The target is an excisionase family DNA-binding domain from Bacillota bacteria. Its binding site is a largely helical surface, rich in tyrosine and bordered by charged residues and loops.

Target sequence: MSVPYINYKQLEEFYTIKGTCELFEMSKSELKAACEKYNVQPRQNEIGVYGFVKYDICRLHNLLYYEGRNHDSDVREEDPWA

The binder is an antibody Fv, with starting sequence: VH: EVQLVESGGGLVQPGGSLRLSCAASEIDISKFVMRWVRQAPGKGLEWVSDILPSGTIDYADSVKGRFSISRDNSKNTMYLQMSDLRAEDTAVYYCARVKIDAYTRKDVWGQGTTVTVSS VL: DIQMTQSPASLSASVGDRVTISCQASQDIVPFLNWYQHKPGRAPKLLIFDASNLQTGVPSRFSGSGSGTHFTLTISSLQPEDIATYYCLQILFTHPTFGGGTKVEIK

This is the structural model for those sequences.
Amino acid sequence: MSVPYINYKQLEEFYTIKGTCELFEMSKSELKAACEKYNVQPRQNEIGVYGFVKYDICRLHNLLYYEGRNHDSDVREEDPWA
Amino acid sequence: EVQLVESGGGLVQPGGSLRLSCAASEIDISKFVMRWVRQAPGKGLEWVSDILPSGTIDYADSVKGRFSISRDNSKNTMYLQMSDLRAEDTAVYYCARVKIDAYTRKDVWGQGTTVTVSS
Amino acid sequence: DIQMTQSPASLSASVGDRVTISCQASQDIVPFLNWYQHKPGRAPKLLIFDASNLQTGVPSRFSGSGSGTHFTLTISSLQPEDIATYYCLQILFTHPTFGGGTKVEIK
């Protein structure tokens, strides 16, 4: 499995960047790359800590699950400029 | 253009086996979610199985243990091996390439192949 | 498994009418819901992805809304070519599930 199972019903409302890395079992650099790929920006909570709300977590996880982390570079079917 | 062509449907007796094929052109099927969906006569669409770019495979509960999805990347073809077929498996079977990413959402569907399970 | 309850099962409307179809999920599926149009003898056609995004080439009279557990597909002005059965599909990871379908007819 490219990403771990996550029970969306049991998610908290906010996760720090570190908490998200632990949840997805990925490095900070991998998480940053996924965020850039899927256009998800970290938010700040009430005390100014950066992280992700439940919506962001679910969206990132669902996209990572379906695309797989090691297959995201091939776009030839959309634009065969080679 | 991207095309999917199903084949292998037919008439089979209960308890029998059948292998469906989904041959693809102009795409590398290993890079996309590939999906089987069926429609029994007079019924709605029912998801059957996915194979993901990661190689992860998932099945509907109604077919788990009896159906097996696979792909042969050298032939750019996806398969659905159906075993222990039952009357309720009678349906038109569609294959689809599903693109799920942040930038595009495009489905490509085949025209369907009919499986009839009857004594 | 996530259960998708779609309503109504069928409807009849006049050309030009506003038509609304709803889909209810048994758990929060965020925006991970697609809408499909299916005409007899043809492959299903994706209309709306991720609850509200119109697929390229789909007429602008189609729109989608909702999040969480309640979603709607709206046809702002029904046309004769819109006769079809419409399905929602949840695409949360594992076990995608179709709704039961809504058959749309012209009266």

Heavy-chain residues carry the prefix H:, light-chain residues L:, and target residues none. Numbering runs sequentially along each chain. All structures and outcomes here come from computed models of the complex, not from measurement. Each candidate makes one swap in the baseline, the best design so far, and is compared with it.

The first candidate, H:V33I, lengthens a CDR-H1 valine that rests against Tyr66. It scores below the baseline. No reliable pose emerges, so the cause is uncertain, though there may be little room beside the tyrosine ring for another carbon.

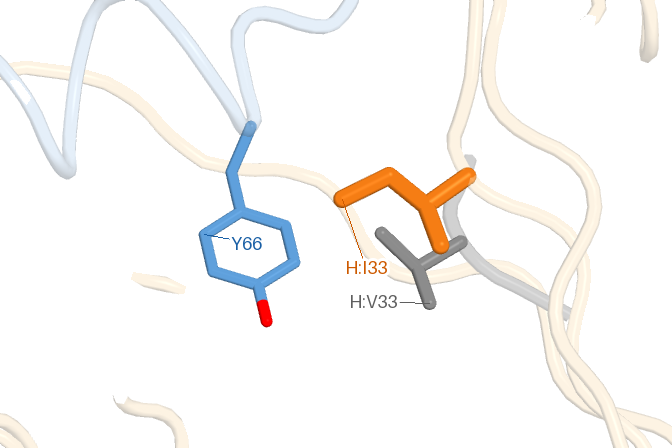
H:V33I beside Tyr66, with the old side chain in gray, the new one in orange and the target in blue. Only one of the repeated predictions is pictured each time, with dashes for its possible hydrogen bonds; the description keeps to bonds found in a majority of the models.

L:F93T replaces a CDR-L3 phenylalanine that lies against Tyr5, Tyr8, His61 and Tyr65 while its backbone hydrogen-bonds to Asn62. The result falls below the baseline, and the model cannot place the binder with confidence. Threonine is probably too small and polar to fill this aromatic pocket.

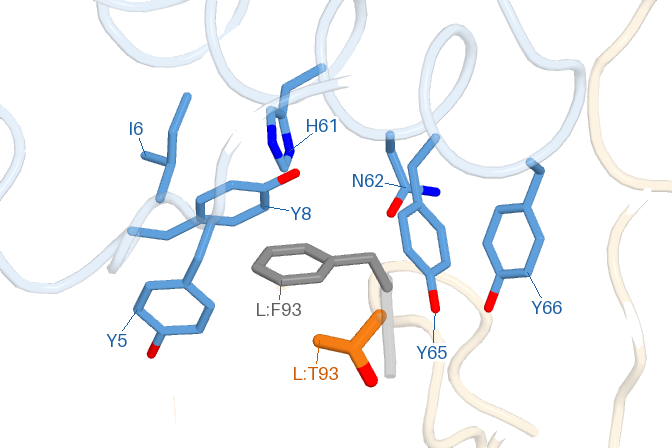
L:F93T laid onto the earlier pose, among Tyr5, Tyr8, His61, Asn62 and Tyr65.

Further along that loop, L:P96M changes a proline that only grazes Tyr66. This candidate also scores lower and lacks a dependable pose. So slight a contact explains little, but proline restricts the backbone and may help shape the loop.

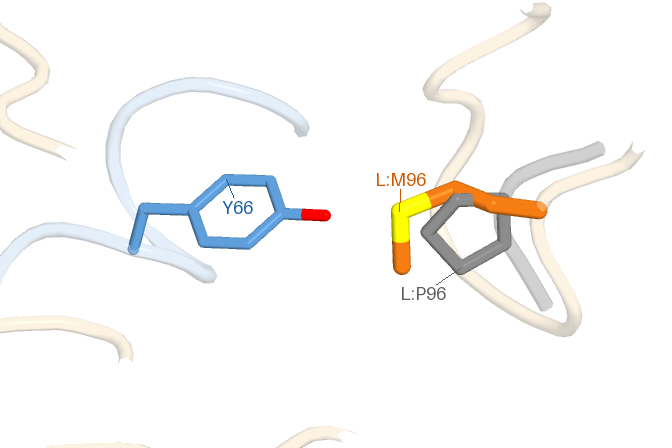
L:P96M near Tyr66.

L:T94P puts proline in place of a threonine at the fringe of Tyr65 and Tyr66. It scores above the baseline and is carried forward. The proline is just as peripheral, but elsewhere H:Arg105 gains packing and a salt bridge with Glu78. The local contacts do not explain the gain; one possibility is that proline steadies CDR-L3 in a useful conformation.

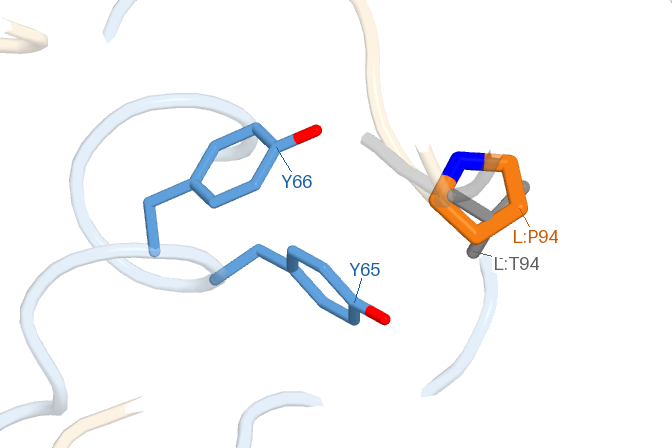
L:T94P beside Tyr65 and Tyr66.

In CDR-L1, L:Phe32 covers Cys58, Arg59 and Asn62. Swapping it for isoleucine, L:F32I, gives a score below the baseline and leaves the pose unresolved. A branched aliphatic side chain plausibly covers less of this helix face than a flat ring.

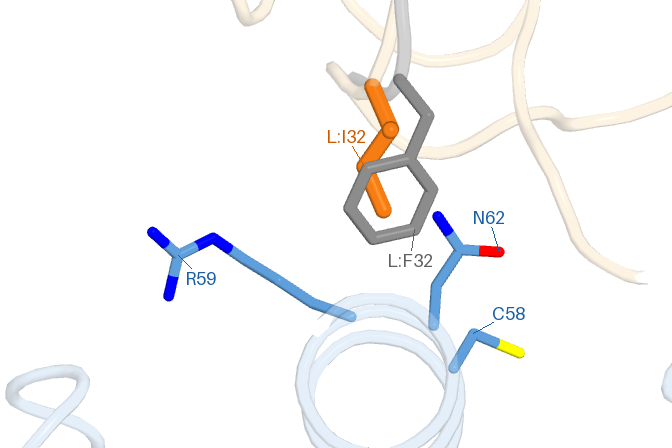
L:F32I against Cys58, Arg59 and Asn62.

H:K106H alters a CDR-H3 lysine whose backbone hydrogen-bonds to Glu78. The candidate scores below the baseline, with no trustworthy pose. Histidine could make the same backbone bond, so the loss may instead reflect a change in loop shape or less positive charge near the target's acidic tail.

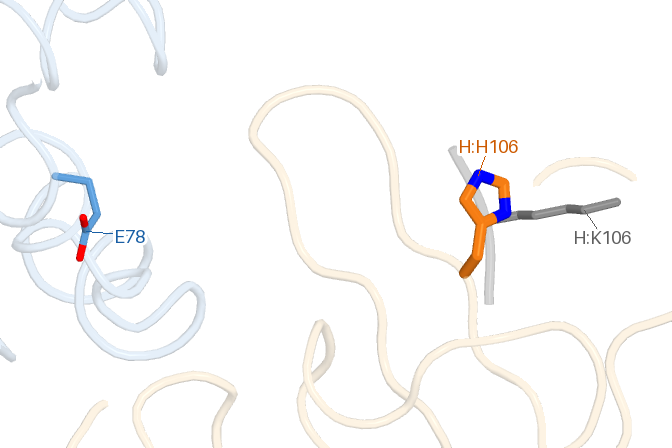
H:K106H near Glu78.

H:Arg97 packs against Glu77 and forms a salt bridge with it. With H:R97W, the score stays about level, and the baseline stands. Tryptophan finds no steady partner and the binder shifts: H:Thr56 meets Tyr65, H:Tyr103 leaves Lys37, and H:Asp101 moves away from Glu67. Separating those two acids may offset the lost salt bridge.

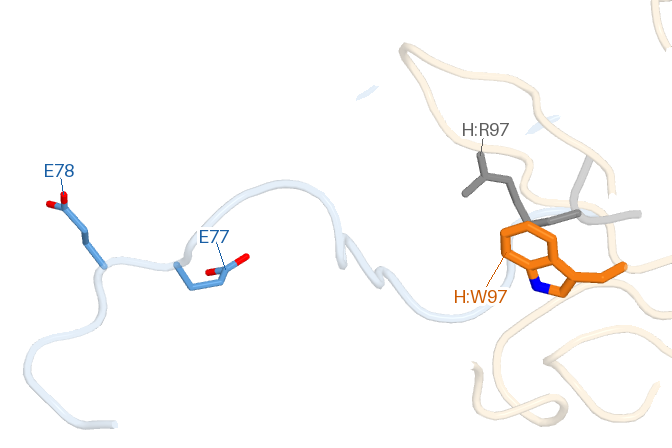
H:R97W with Glu77 and Glu78.

L:F93D brings aspartate to the position enclosed by Tyr5, Tyr8, His61 and Tyr65. It scores far below the baseline, and no convincing pose is found. Besides removing the ring, the swap would partly bury a negative charge, which likely adds the cost of stripping away its water.

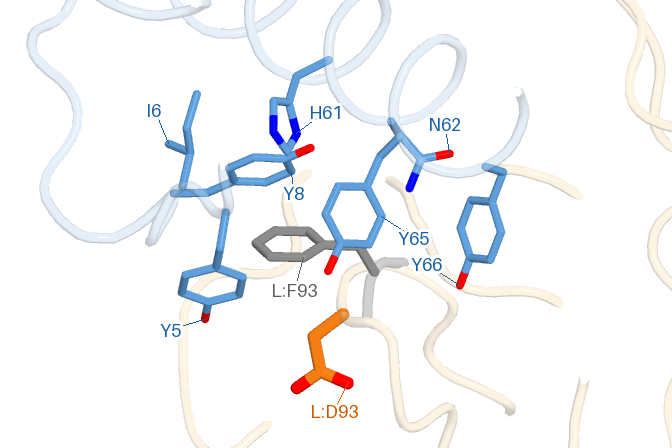
L:F93D among Tyr5, Tyr8, His61, Asn62 and Tyr65.

H:V33A shortens the valine beside Tyr66. The score is essentially unchanged, and the valine stays. Alanine still reaches Tyr66, while contacts elsewhere are traded: H:Ser54 picks up Ser2 and H:Ile100 picks up Leu63, as H:Asp101 loses its packing on Glu67 and H:Tyr103 leaves Lys37 and Arg76. Taken with the isoleucine result, this suggests that the position tolerates trimming better than growth.

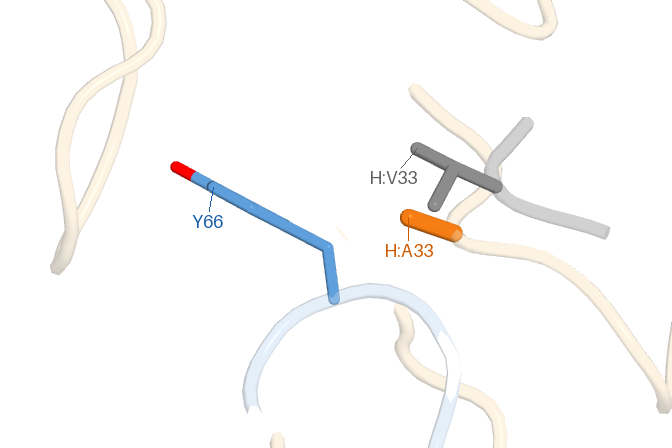
H:V33A beside Tyr66.

L:F93L offers a hydrophobic leucine in place of the ring that touches Tyr5, Tyr8, His61 and Tyr65. It comes in below the baseline, its placement uncertain. Hydrophobicity alone appears insufficient here.

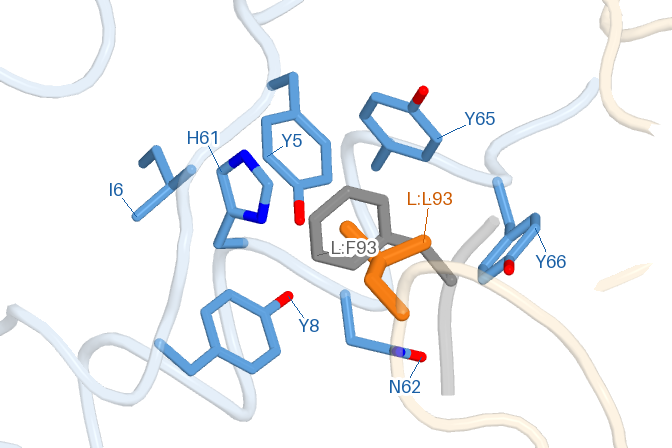
L:F93L among Tyr5, Tyr8, His61, Asn62 and Tyr65.

L:F93I tries leucine's beta-branched isomer against those same residues. Again the score is lower and the pose unreliable. Polar, charged and aliphatic replacements have all scored below phenylalanine, which suggests that the pocket favors a broad, flat ring.

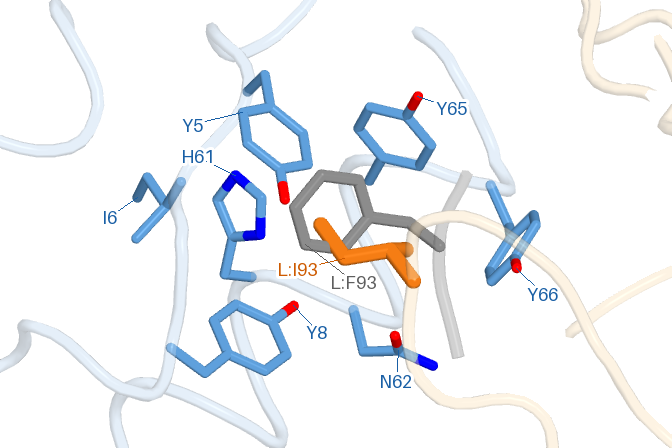
L:F93I among Tyr5, Tyr8, His61, Asn62 and Tyr65.

In CDR-H3, H:I100M exchanges an isoleucine that leans on Tyr66. This candidate scores above the baseline and replaces it. The pose shifts, and methionine packs against both Tyr66 and Glu67, with a backbone hydrogen bond to the latter. L:His95 gains a backbone hydrogen bond to Tyr66, H:Asp101 withdraws from Glu67, and H:Tyr103 loses contact with Lys37. The flexible, unbranched side chain may let the loop settle more comfortably, with less repulsion between the acids.

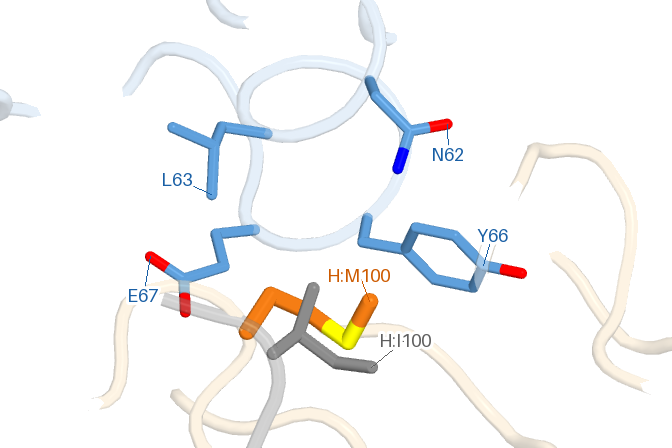
H:I100M with Asn62, Leu63, Tyr66 and Glu67.

L:F32I is now tried on this baseline, where the phenylalanine still spans Cys58, Arg59 and Asn62. It scores far below the baseline. Isoleucine keeps only Asn62, L:Leu92 loses a backbone hydrogen bond to Tyr66, and L:Pro94 comes off Tyr65. At Tyr38, H:Ala102 takes over from H:Asp101. The lost coverage supports the idea that the ring helps seat the light chain along the helix.

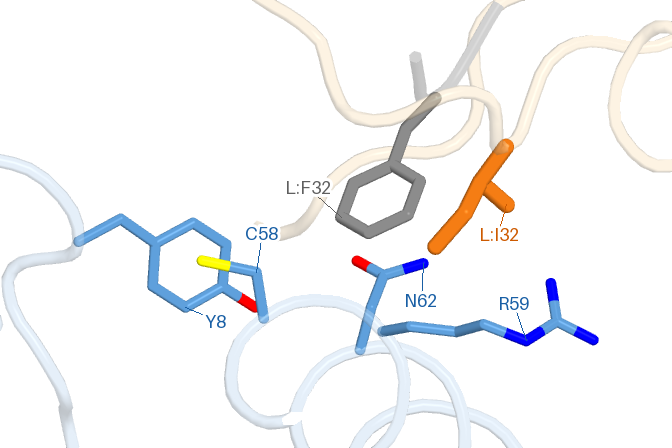
L:F32I with Tyr8, Cys58, Arg59 and Asn62.

H:A102Y enlarges an alanine that has no steady target contact in the baseline. The score rises above the baseline, and the swap is kept. Tyrosine packs against Tyr38 and Asn39, and its backbone hydrogen-bonds to that of Lys37. H:Asp101 leaves Tyr38 to pack and form a salt bridge with Lys37, while H:Met100 reaches Leu63. The ring probably anchors the loop tip on an underused surface, bringing the aspartate to an oppositely charged partner.

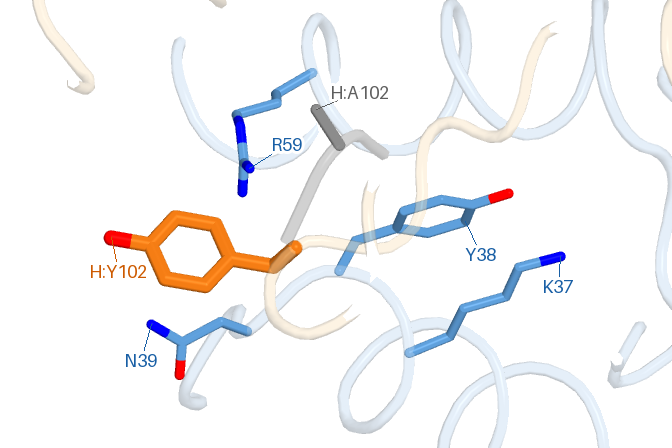
H:A102Y with Lys37, Tyr38, Asn39 and Arg59, the old binder laid onto the new pose.

L:I91F replaces a CDR-L3 isoleucine whose only contact at this stage is a backbone hydrogen bond to Asn62. It scores above the baseline and is adopted. Phenylalanine retains that bond, packs against Tyr66 and makes a backbone hydrogen bond to it, while L:Leu92 gives up its own. With one hydrogen bond traded for another, the added ring packing is the likeliest source of the gain.

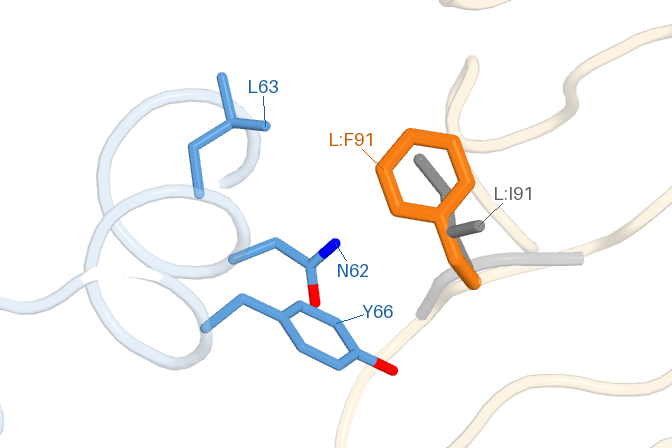
L:I91F with Asn62, Leu63 and Tyr66.

The best design combines L:T94P, H:I100M, H:A102Y and L:I91F. It scores far above the starting design, and its interface is predicted with confidence.

Final sequence: VH: EVQLVESGGGLVQPGGSLRLSCAASEIDISKFVMRWVRQAPGKGLEWVSDILPSGTIDYADSVKGRFSISRDNSKNTMYLQMSDLRAEDTAVYYCARVKMDYYTRKDVWGQGTTVTVSS VL: DIQMTQSPASLSASVGDRVTISCQASQDIVPFLNWYQHKPGRAPKLLIFDASNLQTGVPSRFSGSGSGTHFTLTISSLQPEDIATYYCLQFLFPHPTFGGGTKVEIK

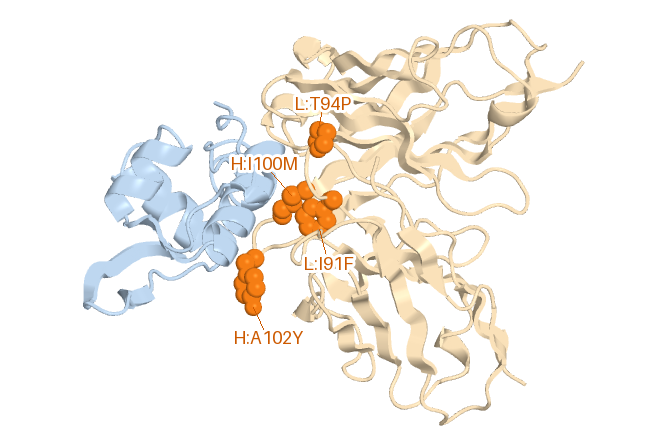
The final complex, with the target in pale blue, the binder in pale orange and the changed side chains as orange spheres.

For this target, the predictions favor broad side chains laid against its helices and tyrosines. L:Phe93 fills the pocket of Tyr5, Tyr8, His61 and Tyr65, and L:Phe32 covers Cys58, Arg59 and Asn62. Tyr66 is a hub, best served among these candidates by an aromatic L:Phe91, a flexible H:Met100 and a small residue at H:33. Backbone hydrogen bonds from CDR-L3 to Asn62 and Tyr66 accompany this packing, and the loop does better with prolines at L:94 and L:96.

At the edge, the models favor a tyrosine at H:102 against Tyr38 and Asn39, with H:Asp101 paired to Lys37, although that aspartate ends up near Glu67 again. H:Arg97 bridges to Asp74 in the final model, but its earlier replacement made little difference. The changes to avoid are smaller, non-aromatic residues at L:32 or L:93, above all aspartate at L:93, along with extra bulk at H:33 and histidine in place of H:Lys106.